The target was a PaREP1 domain containing protein from Thermoproteus: MVCERWERLMQQAERQGNKGKALEFKEKLVECLVYQTRSLVAERRLDEAEALIKQGRDVAKKYGIEELSFHLDLAEREIKAIRERRAKATAQSS

The starting binder was a 120-residue nanobody: QVQLQESGGGLVQPGGSLRLSCAASGLTFNVLALSWYRQAPGKERELVATTLYNSDLAQYADSVKGRFTISRDNAKNTVSLQMNSLKPEDTAVYYCNLFMNEGLRFKSYWGQGTQVTVSS

Predicted complex (target, then binder):
């Protein structure tokens, strides 16, 4: 699983009652998922990006992380805009 | 090295407006996203608005939709936040954030923050 290390570290910190470390690892988990998603979109690997968005939404729901959902929603809108642009360009050239 | 400088904060009455600006300086690789966050005393930092470096798409927190507008000027390396219809609950320190691809890793850069106070 992409970014799984940060999820495991966050869970471990939570079990140990270490709120400071749990928050730190939650932030790293969010950053990792957002970065990986943004990289895939930038490289136009859109199907892989959508698969990661699905994984990221499951993580956001599991831990109640609104910031993650926010970024993933924006990434999905970007993918849709890219695909619409590609579809329009193809229709105009035929 | 990347440095972010926020400006435009201040004291304003409810219903008023402010425009925040964030100027980036230093060596920059690939900027992916530009964001504004805010943090009120005793609360966790929250995401307010994000836009993309290569797109005009923007996303907003529900609490600010319709009132705040994020924009950017890539030639000047600036990101701005137009804040209209301000409410006391918008009182916070506002932080600029750049999310960047630095080769095989990513990095967030944060400004020092600018205080926005909405009070009668």
């Amino acid at each position: 699983m992409v970014c799984e290390r940060w999820e495991r570290l966050m869970q471990q910190a939570e079990r140990q009652g270490n709120k400071g470390k749990a928050l730190e690892f939650k932030e790293k988990l969010v950053e990792c998922l957002v970065y990986q998603t943004r990289s895939l979109v930038a490289e136009r690997r859109l199907d892989e990006a959508e698969a990661l968005i699905k994984q990221g939404r499951d993580v956001a729901k599991k831990y109640g992380i609104e910031e993650l959902s926010f970024h993933l929603d924006l990434a999905e809108r970007e993918i849709k805009a890219i695909r619409e642009r590609r579809a329009k360009a193809t229709a105009q050239s035929s | 090295q990347v440095q972010l400088q926020e400006s435009g904060g201040g004291l304003v009455q409810p219903g008023g407006s402010l425009r925040l600006s964030c100027a980036a300086s230093g060596l920059t690789f690939n900027v992916l996203a530009l964001s504004w966050y805010r943090q009120a005393p005793g609360k966790e930092r929250e995401l307010v608005a994000t836009t993309l470096y290569n797109s005009d798409l923007a996303q907003y927190a529900d609490s600010v939709k319709g009132r705040f507008t994020i924009s950017r000027d890539n030639a000047k390396n600036t990101v701005s936040l137009q804040m209209n219809s301000l409410k006391p609950e918008d009182t916070a320190v506002y932080y600029c954030n750049l999310f960047m691809n630095e080769g095989l890793r990513f990095k967030s850069y944060w400004g020092q923050g600018t205080q926005v106070t909405v009070s009668s």

The site lay on target helices, where nonpolar and aromatic V34, Y35, F70 and L74 sat among charged residues. Binder framework residues Y37 and L47 covered target E67, with L47 also reaching F70 and H71. The binder's CDR2 loop faced target F70, L74, R77 and E78, while CDR3 faced target E31, V34 and Y35. Numbering ran sequentially along each chain, not by an antibody scheme.

All structures and outcomes were predictions, with no binding measurements behind them. Each mutant was made from, and compared with, the best design so far, called the incumbent.

L52P+N101P ranked far worse than the starting design. Binder L52 had rested on target L74 and E78, and binder N101 had hydrogen-bonded to target Y35. The mutant had no reliable placement; proline restricts the backbone and may have distorted either loop.

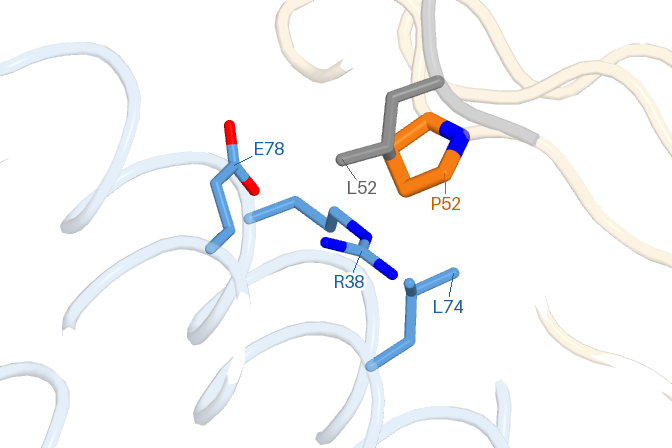
L52P laid onto the earlier pose, with the old side chain gray, the new one orange, and target R38, L74 and E78 blue. The close-ups each come from a single predicted structure, whose polar contacts are dashed; the text follows the consensus of the predictions, so the two can differ.

L57A+F106L underperformed badly in silico. Binder L57 had lain against target R77 and E78, and binder F106 against target E31 and Y35. Both replacements offered less packing surface, which perhaps explained why no convincing complex emerged.

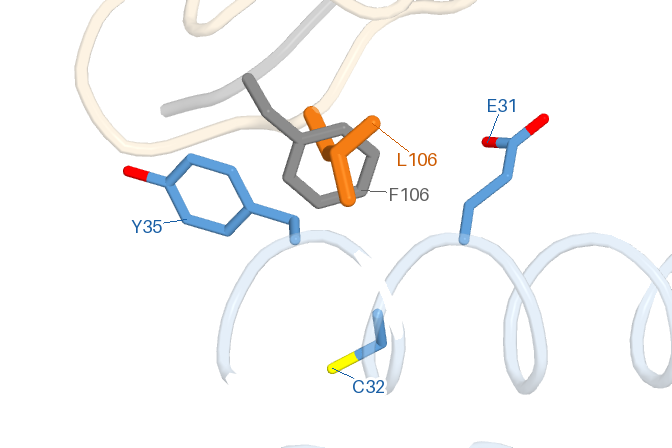
F106L beside target E31, C32 and Y35.

L32E+L104Y ranked about level with the incumbent and was not kept. In CDR1, binder position 32 went from grazing target Y35 and R38 to grazing R38 and A42, while binder position 104 lost its faint contact with Y35. Both seemed peripheral in this pose.

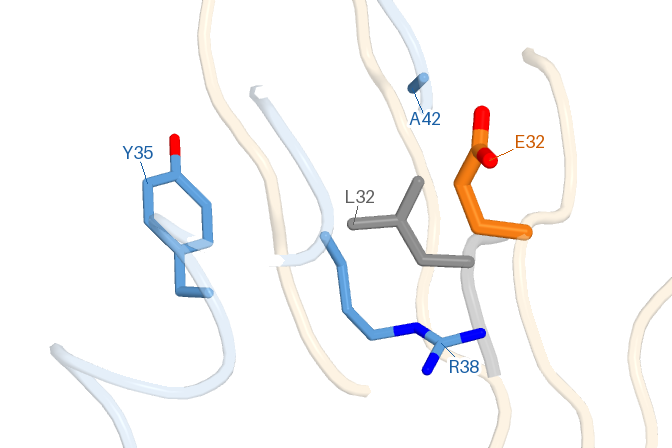
L32E near target Y35, R38 and A42.

With L57T+N101F, the ranking was far worse. Threonine offered less nonpolar surface to target R77 and E78, and phenylalanine could not reproduce asparagine's side-chain hydrogen bonding at target Y35. Either might have mattered, but the new contacts remained uncertain.

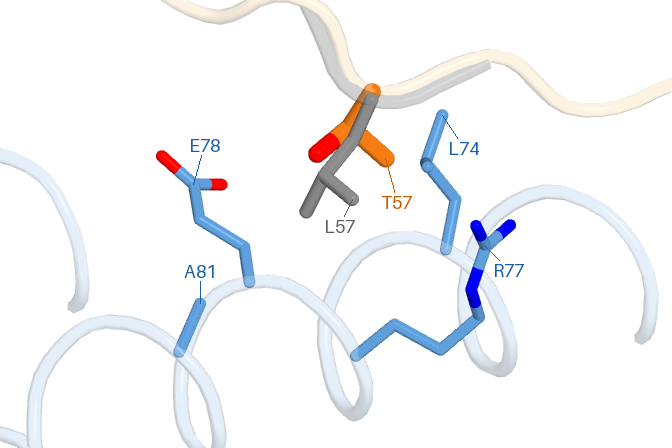
L57T overlaid on the earlier pose, near target L74, R77 and E78.

L52D+F106W roughly tied with the incumbent, which stayed. Binder D52 formed a salt bridge with target R38 but sat near the like-charged E78, and binder T50 lost its packing against target L74. Binder W106 kept the contacts with target E31 and Y35, reached C32 and hydrogen-bonded to E31. Gains and losses may have cancelled.

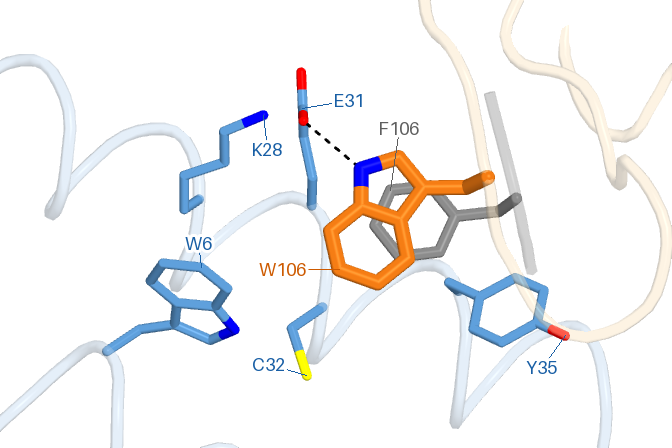
F106W among target W6, K28, E31, C32 and Y35.

Q59I+S108Y ranked far worse. Binder Q59 had packed against target F70 and L74 while hydrogen-bonding to R77, a dual role that isoleucine could not fill. Binder S108 had made no lasting contact, but without a dependable pose the bulky tyrosine could not be cleared of blame.

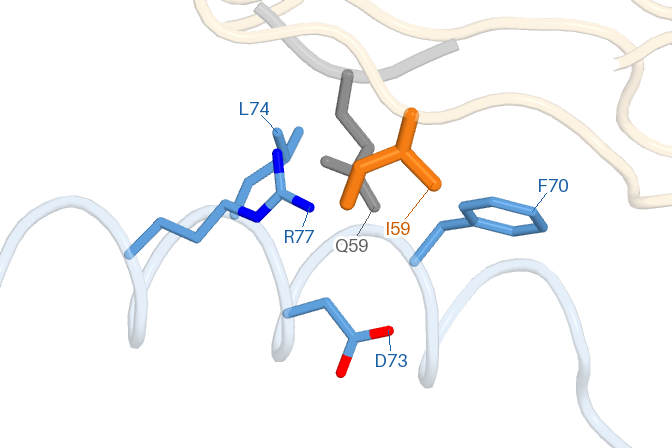
Q59I beside target F70, D73, L74 and R77.

L52Q+Q59I also underperformed by a wide margin in silico, with no settled placement. It put a polar amide where leucine had met target L74, and again removed the glutamine that bonded to target R77. The repeat cast suspicion on Q59I without isolating it.

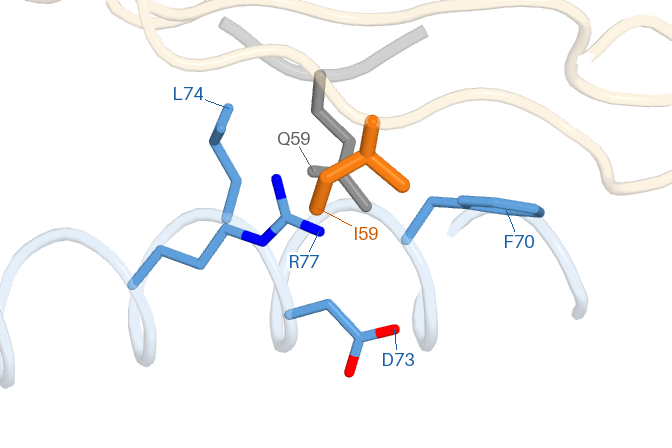
Q59I with target F70, D73, L74 and R77 around it.

The mutant L32K+F106Y ranked far worse. Lysine brought positive charge near target R38, and tyrosine added a hydroxyl to the ring facing target E31 and Y35. Repulsion or a poorly accommodated hydroxyl was plausible, though the model was too uncertain to show either.

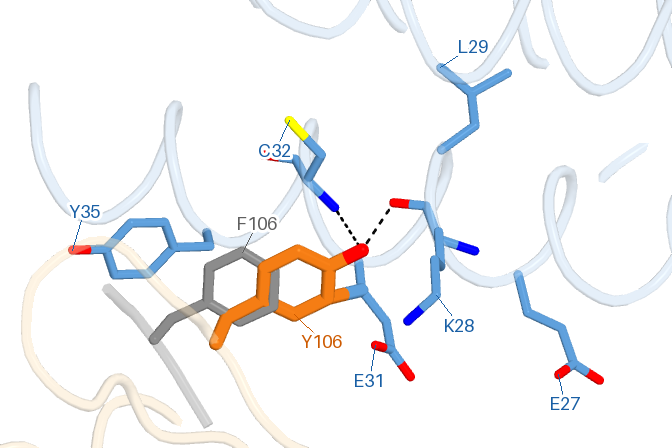
F106Y near target K28, E31, C32 and Y35.

L57V+S108R underperformed heavily in silico and gave no trustworthy pose. Valine, shorter than leucine and branched closer to the backbone, may have covered target R77 and E78 less well. The arginine at the previously unengaged binder position 108 could also have contributed.

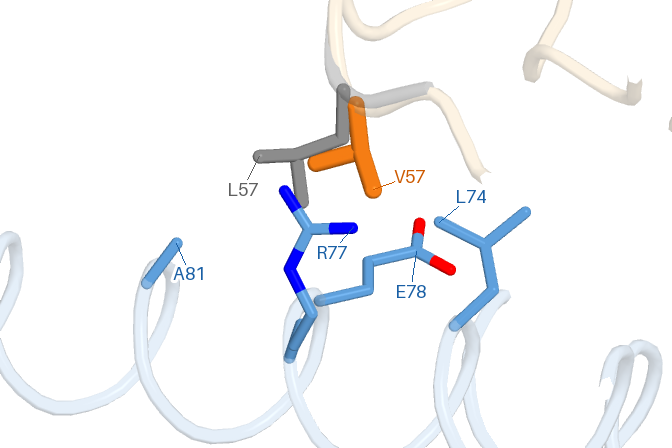
L57V set onto the earlier pose, beside target L74, R77 and E78.

L52F+F106H ranked plainly worse. Phenylalanine added rigid bulk by target L74 and E78, while histidine offered target E31 and Y35 a smaller, more polar ring. Poorer fit was a reasonable guess, as the new contacts could not be established.

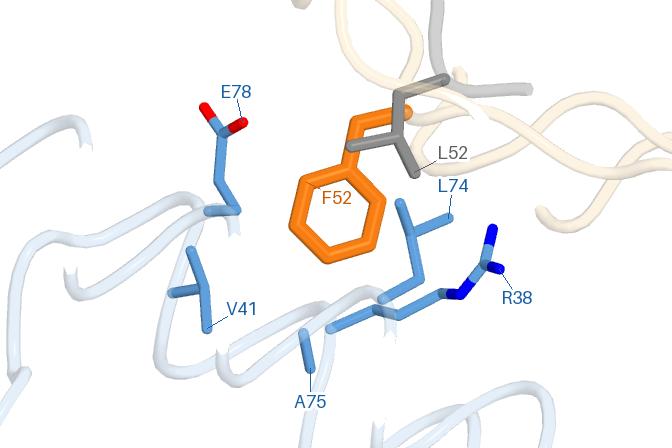
L52F among target R38, V41, L74, A75 and E78.

For A58G+F106K, the ranking was far worse and the placement unresolved. Binder A58 had bonded to target R77 through its backbone, which glycine retained but may have loosened. Lysine might have complemented target E31, yet it removed the aromatic face that had met Y35.

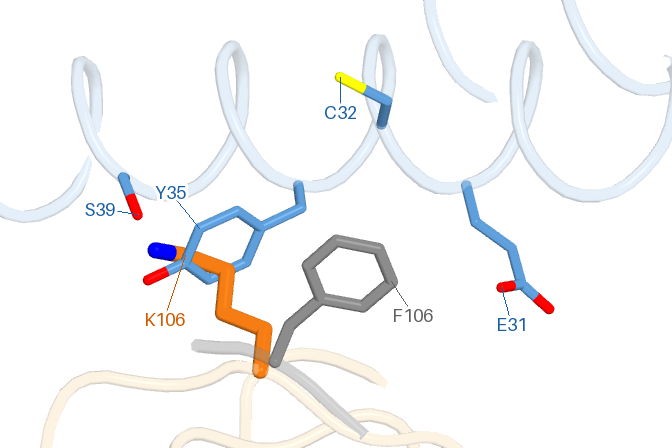
F106K superposed on the earlier pose, near target E31, C32, Y35 and S39.

T50E+L57Y ranked far worse. Binder T50 had touched the nonpolar target L74, probably a costly place to bury a charge, and tyrosine needed more room than leucine beside target R77 and E78. No clear binding mode emerged to distinguish these explanations.

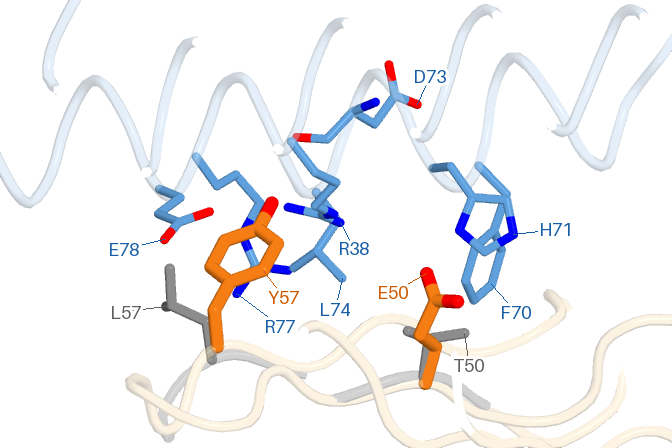
T50E+L57Y laid onto the earlier pose, by target F70, L74, R77 and E78.

L52I+G103I underperformed severely in silico and lacked a credible pose. Isoleucine preserved the nonpolar character facing target L74 but changed the branching. Binder G103 had only brushed target Y35, so contacts explained little; CDR3 may have needed glycine's flexibility there.

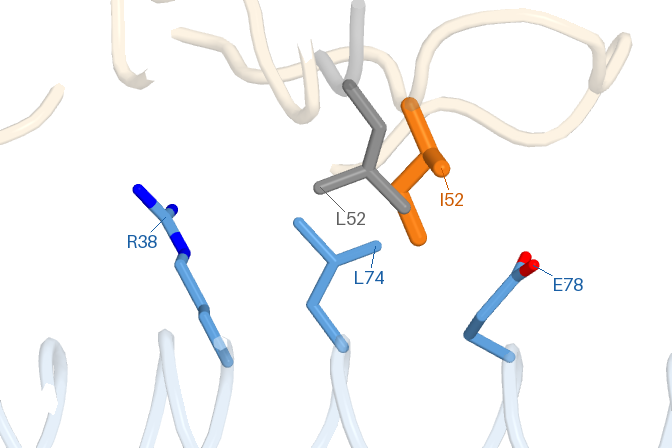
L52I beside target R38, L74 and E78.

L52E+F99N likewise ranked far worse. Glutamate placed negative charge near target E78, and asparagine removed the CDR3 ring that had covered target V34. Both changes looked unfavorable, although the mutant could not be placed with any certainty.

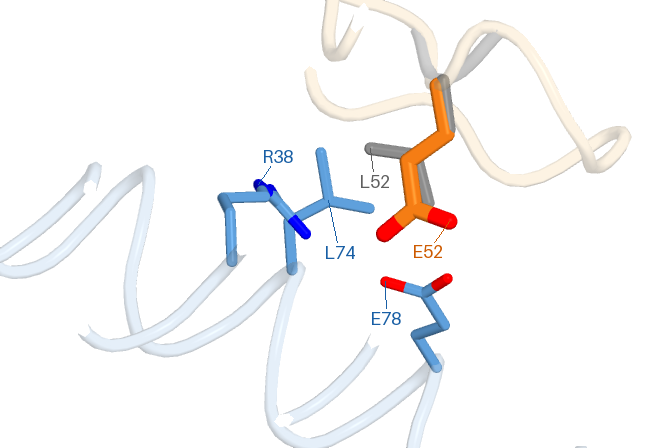
L52E overlaid on the earlier pose, near target R38, L74 and E78.

N101R+S108N ranked better and became the incumbent. Binder position 101 gave up its hydrogen bond to target Y35, with arginine just reaching target A42 and E43, while binder N108 brushed target Y35 and R38. Binder F106 gained packing against target S39, A42 and E43, and binder F99 left target V34. This suggested that CDR3 had shifted along the helix, though neither edit could be credited alone.

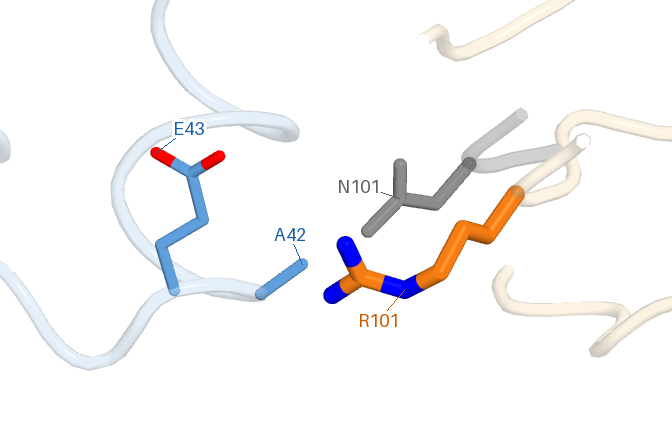
N101R near target A42 and E43, with the old binder laid onto the new pose.

L57S+F99T ranked far worse than this new incumbent. Binder F99 had by then rested on target Y35 and R38, and binder L57 still lay on target R77 and E78. Small polar replacements probably thinned both patches, and no well-defined complex was predicted.

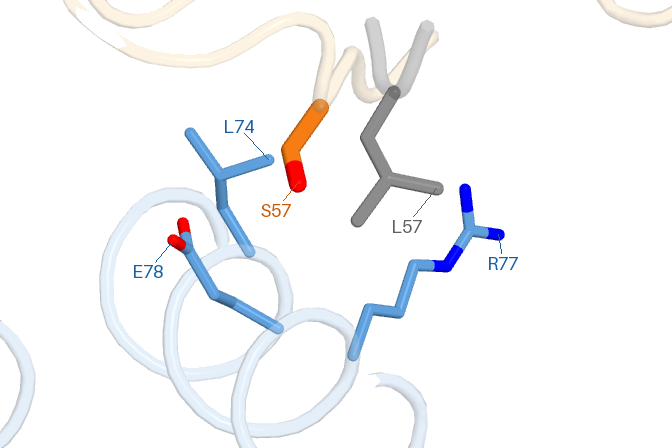
L57S beside target L74, R77 and E78.

S35F+R105L underperformed greatly in silico, leaving the pose in doubt. Binder S35 had only skimmed target R38, as binder R105 had target Y35. Such light contacts did not explain the drop, though crowding by the new phenylalanine was possible.

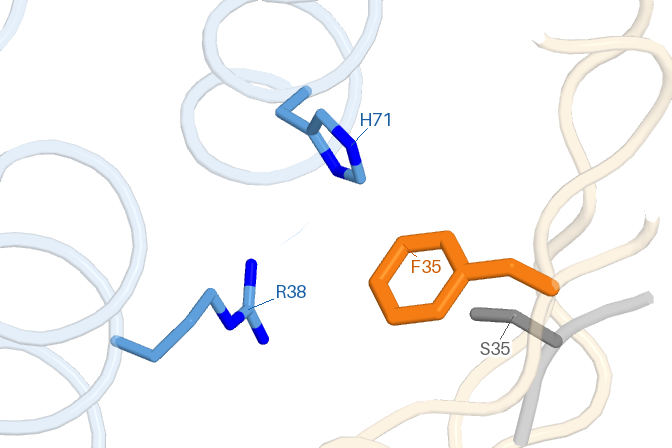
Binder edit S35F near target R38 and H71.

R105G+F106W far outperformed the incumbent in silico, and both edits were carried forward. Binder position 105 still only grazed target Y35. Where binder F106 had spanned target Y35, S39, A42 and E43, W106 lay against E31, C32 and Y35 and hydrogen-bonded to E31, as suited a broad ring with an NH donor.

Binder L32 gained packing against target Y35, and binder F99 traded target R38 for E31 and V34. A hydrogen bond from binder Y37 to target H71 and a salt bridge from binder E44 to target K26 were lost. F106W had merely tied when paired with L52D, so either that partner had masked a benefit or the other CDR3 edits mattered here.

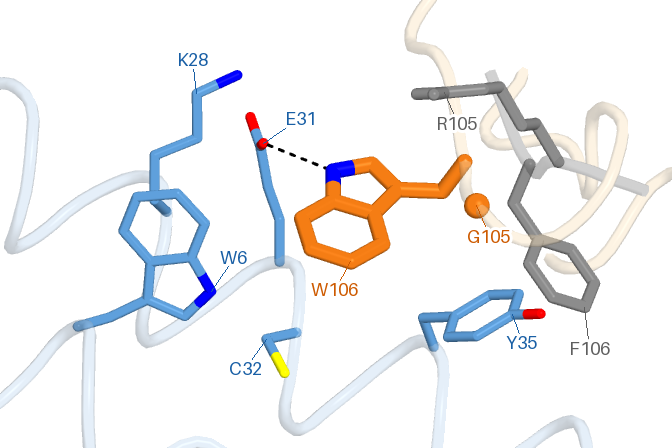
R105G+F106W by target W6, K28, E31, C32 and Y35, with the old binder laid onto the new pose.

A58K+F99H ranked worse and was dropped. Binder K58 preserved the backbone bond to target R77. Binder H99 left target E31 and hydrogen-bonded to R38, and binder G105 gained a backbone bond to target Y35. However, binder W106 and N108 both lost their bonds to target E31, and W106 lost target C32, which apparently outweighed the gains.

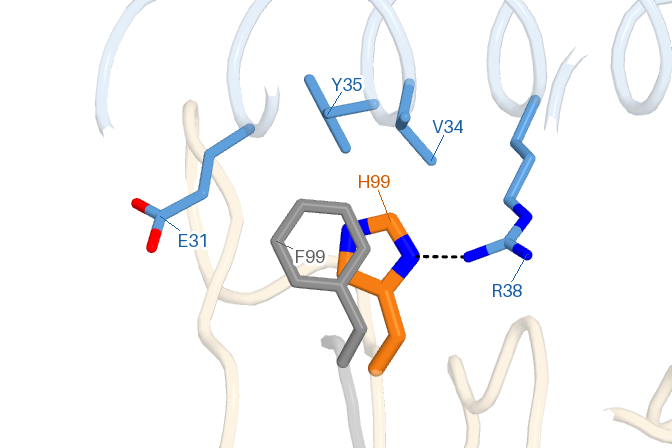
F99H among target E31, V34, Y35 and R38.

The best design overall carried N101R+R105G+F106W+S108N and ranked far better than the start: QVQLQESGGGLVQPGGSLRLSCAASGLTFNVLALSWYRQAPGKERELVATTLYNSDLAQYADSVKGRFTISRDNAKNTVSLQMNSLKPEDTAVYYCNLFMREGLGWKNYWGQGTQVTVSS

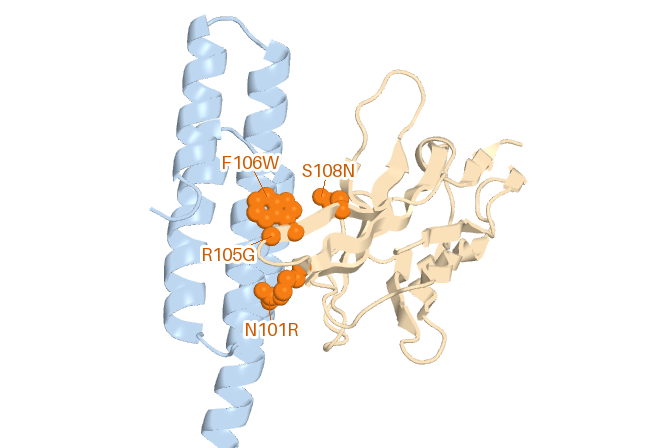
The final complex, with the target pale blue, the binder pale orange, and side chains that differ from the start as orange spheres.

Against this target, the predictions favored leaving the framework and CDR2 contacts intact. That meant binder Y37 bonded to target E67, nonpolar L47 and compact T50 over target F70, and leucines at binder positions 52 and 57 across target L74, R77 and E78. Binder Q59 and the A58 backbone supplied hydrogen bonds to target R77.

In CDR3, they favored aromatic packing flanked by hydrogen-bond donors. Binder F99 and W106 together covered target E31, C32, V34 and Y35, helped at Y35 by L32 from CDR1. In the final model, binder W106 and N108 bonded to target E31, and binder R101 to target Y35 and S39, with binder G105 perhaps easing the loop's fit.

The predictions disfavored mutants that put prolines in the contacting loops, replaced binder L57, Q59 or F99, charged position 50, enlarged position 35, or gave position 106 any of the tested residues besides phenylalanine and tryptophan. Because every mutant carried a pair of edits, these warnings applied more firmly to the pairs than to any single position.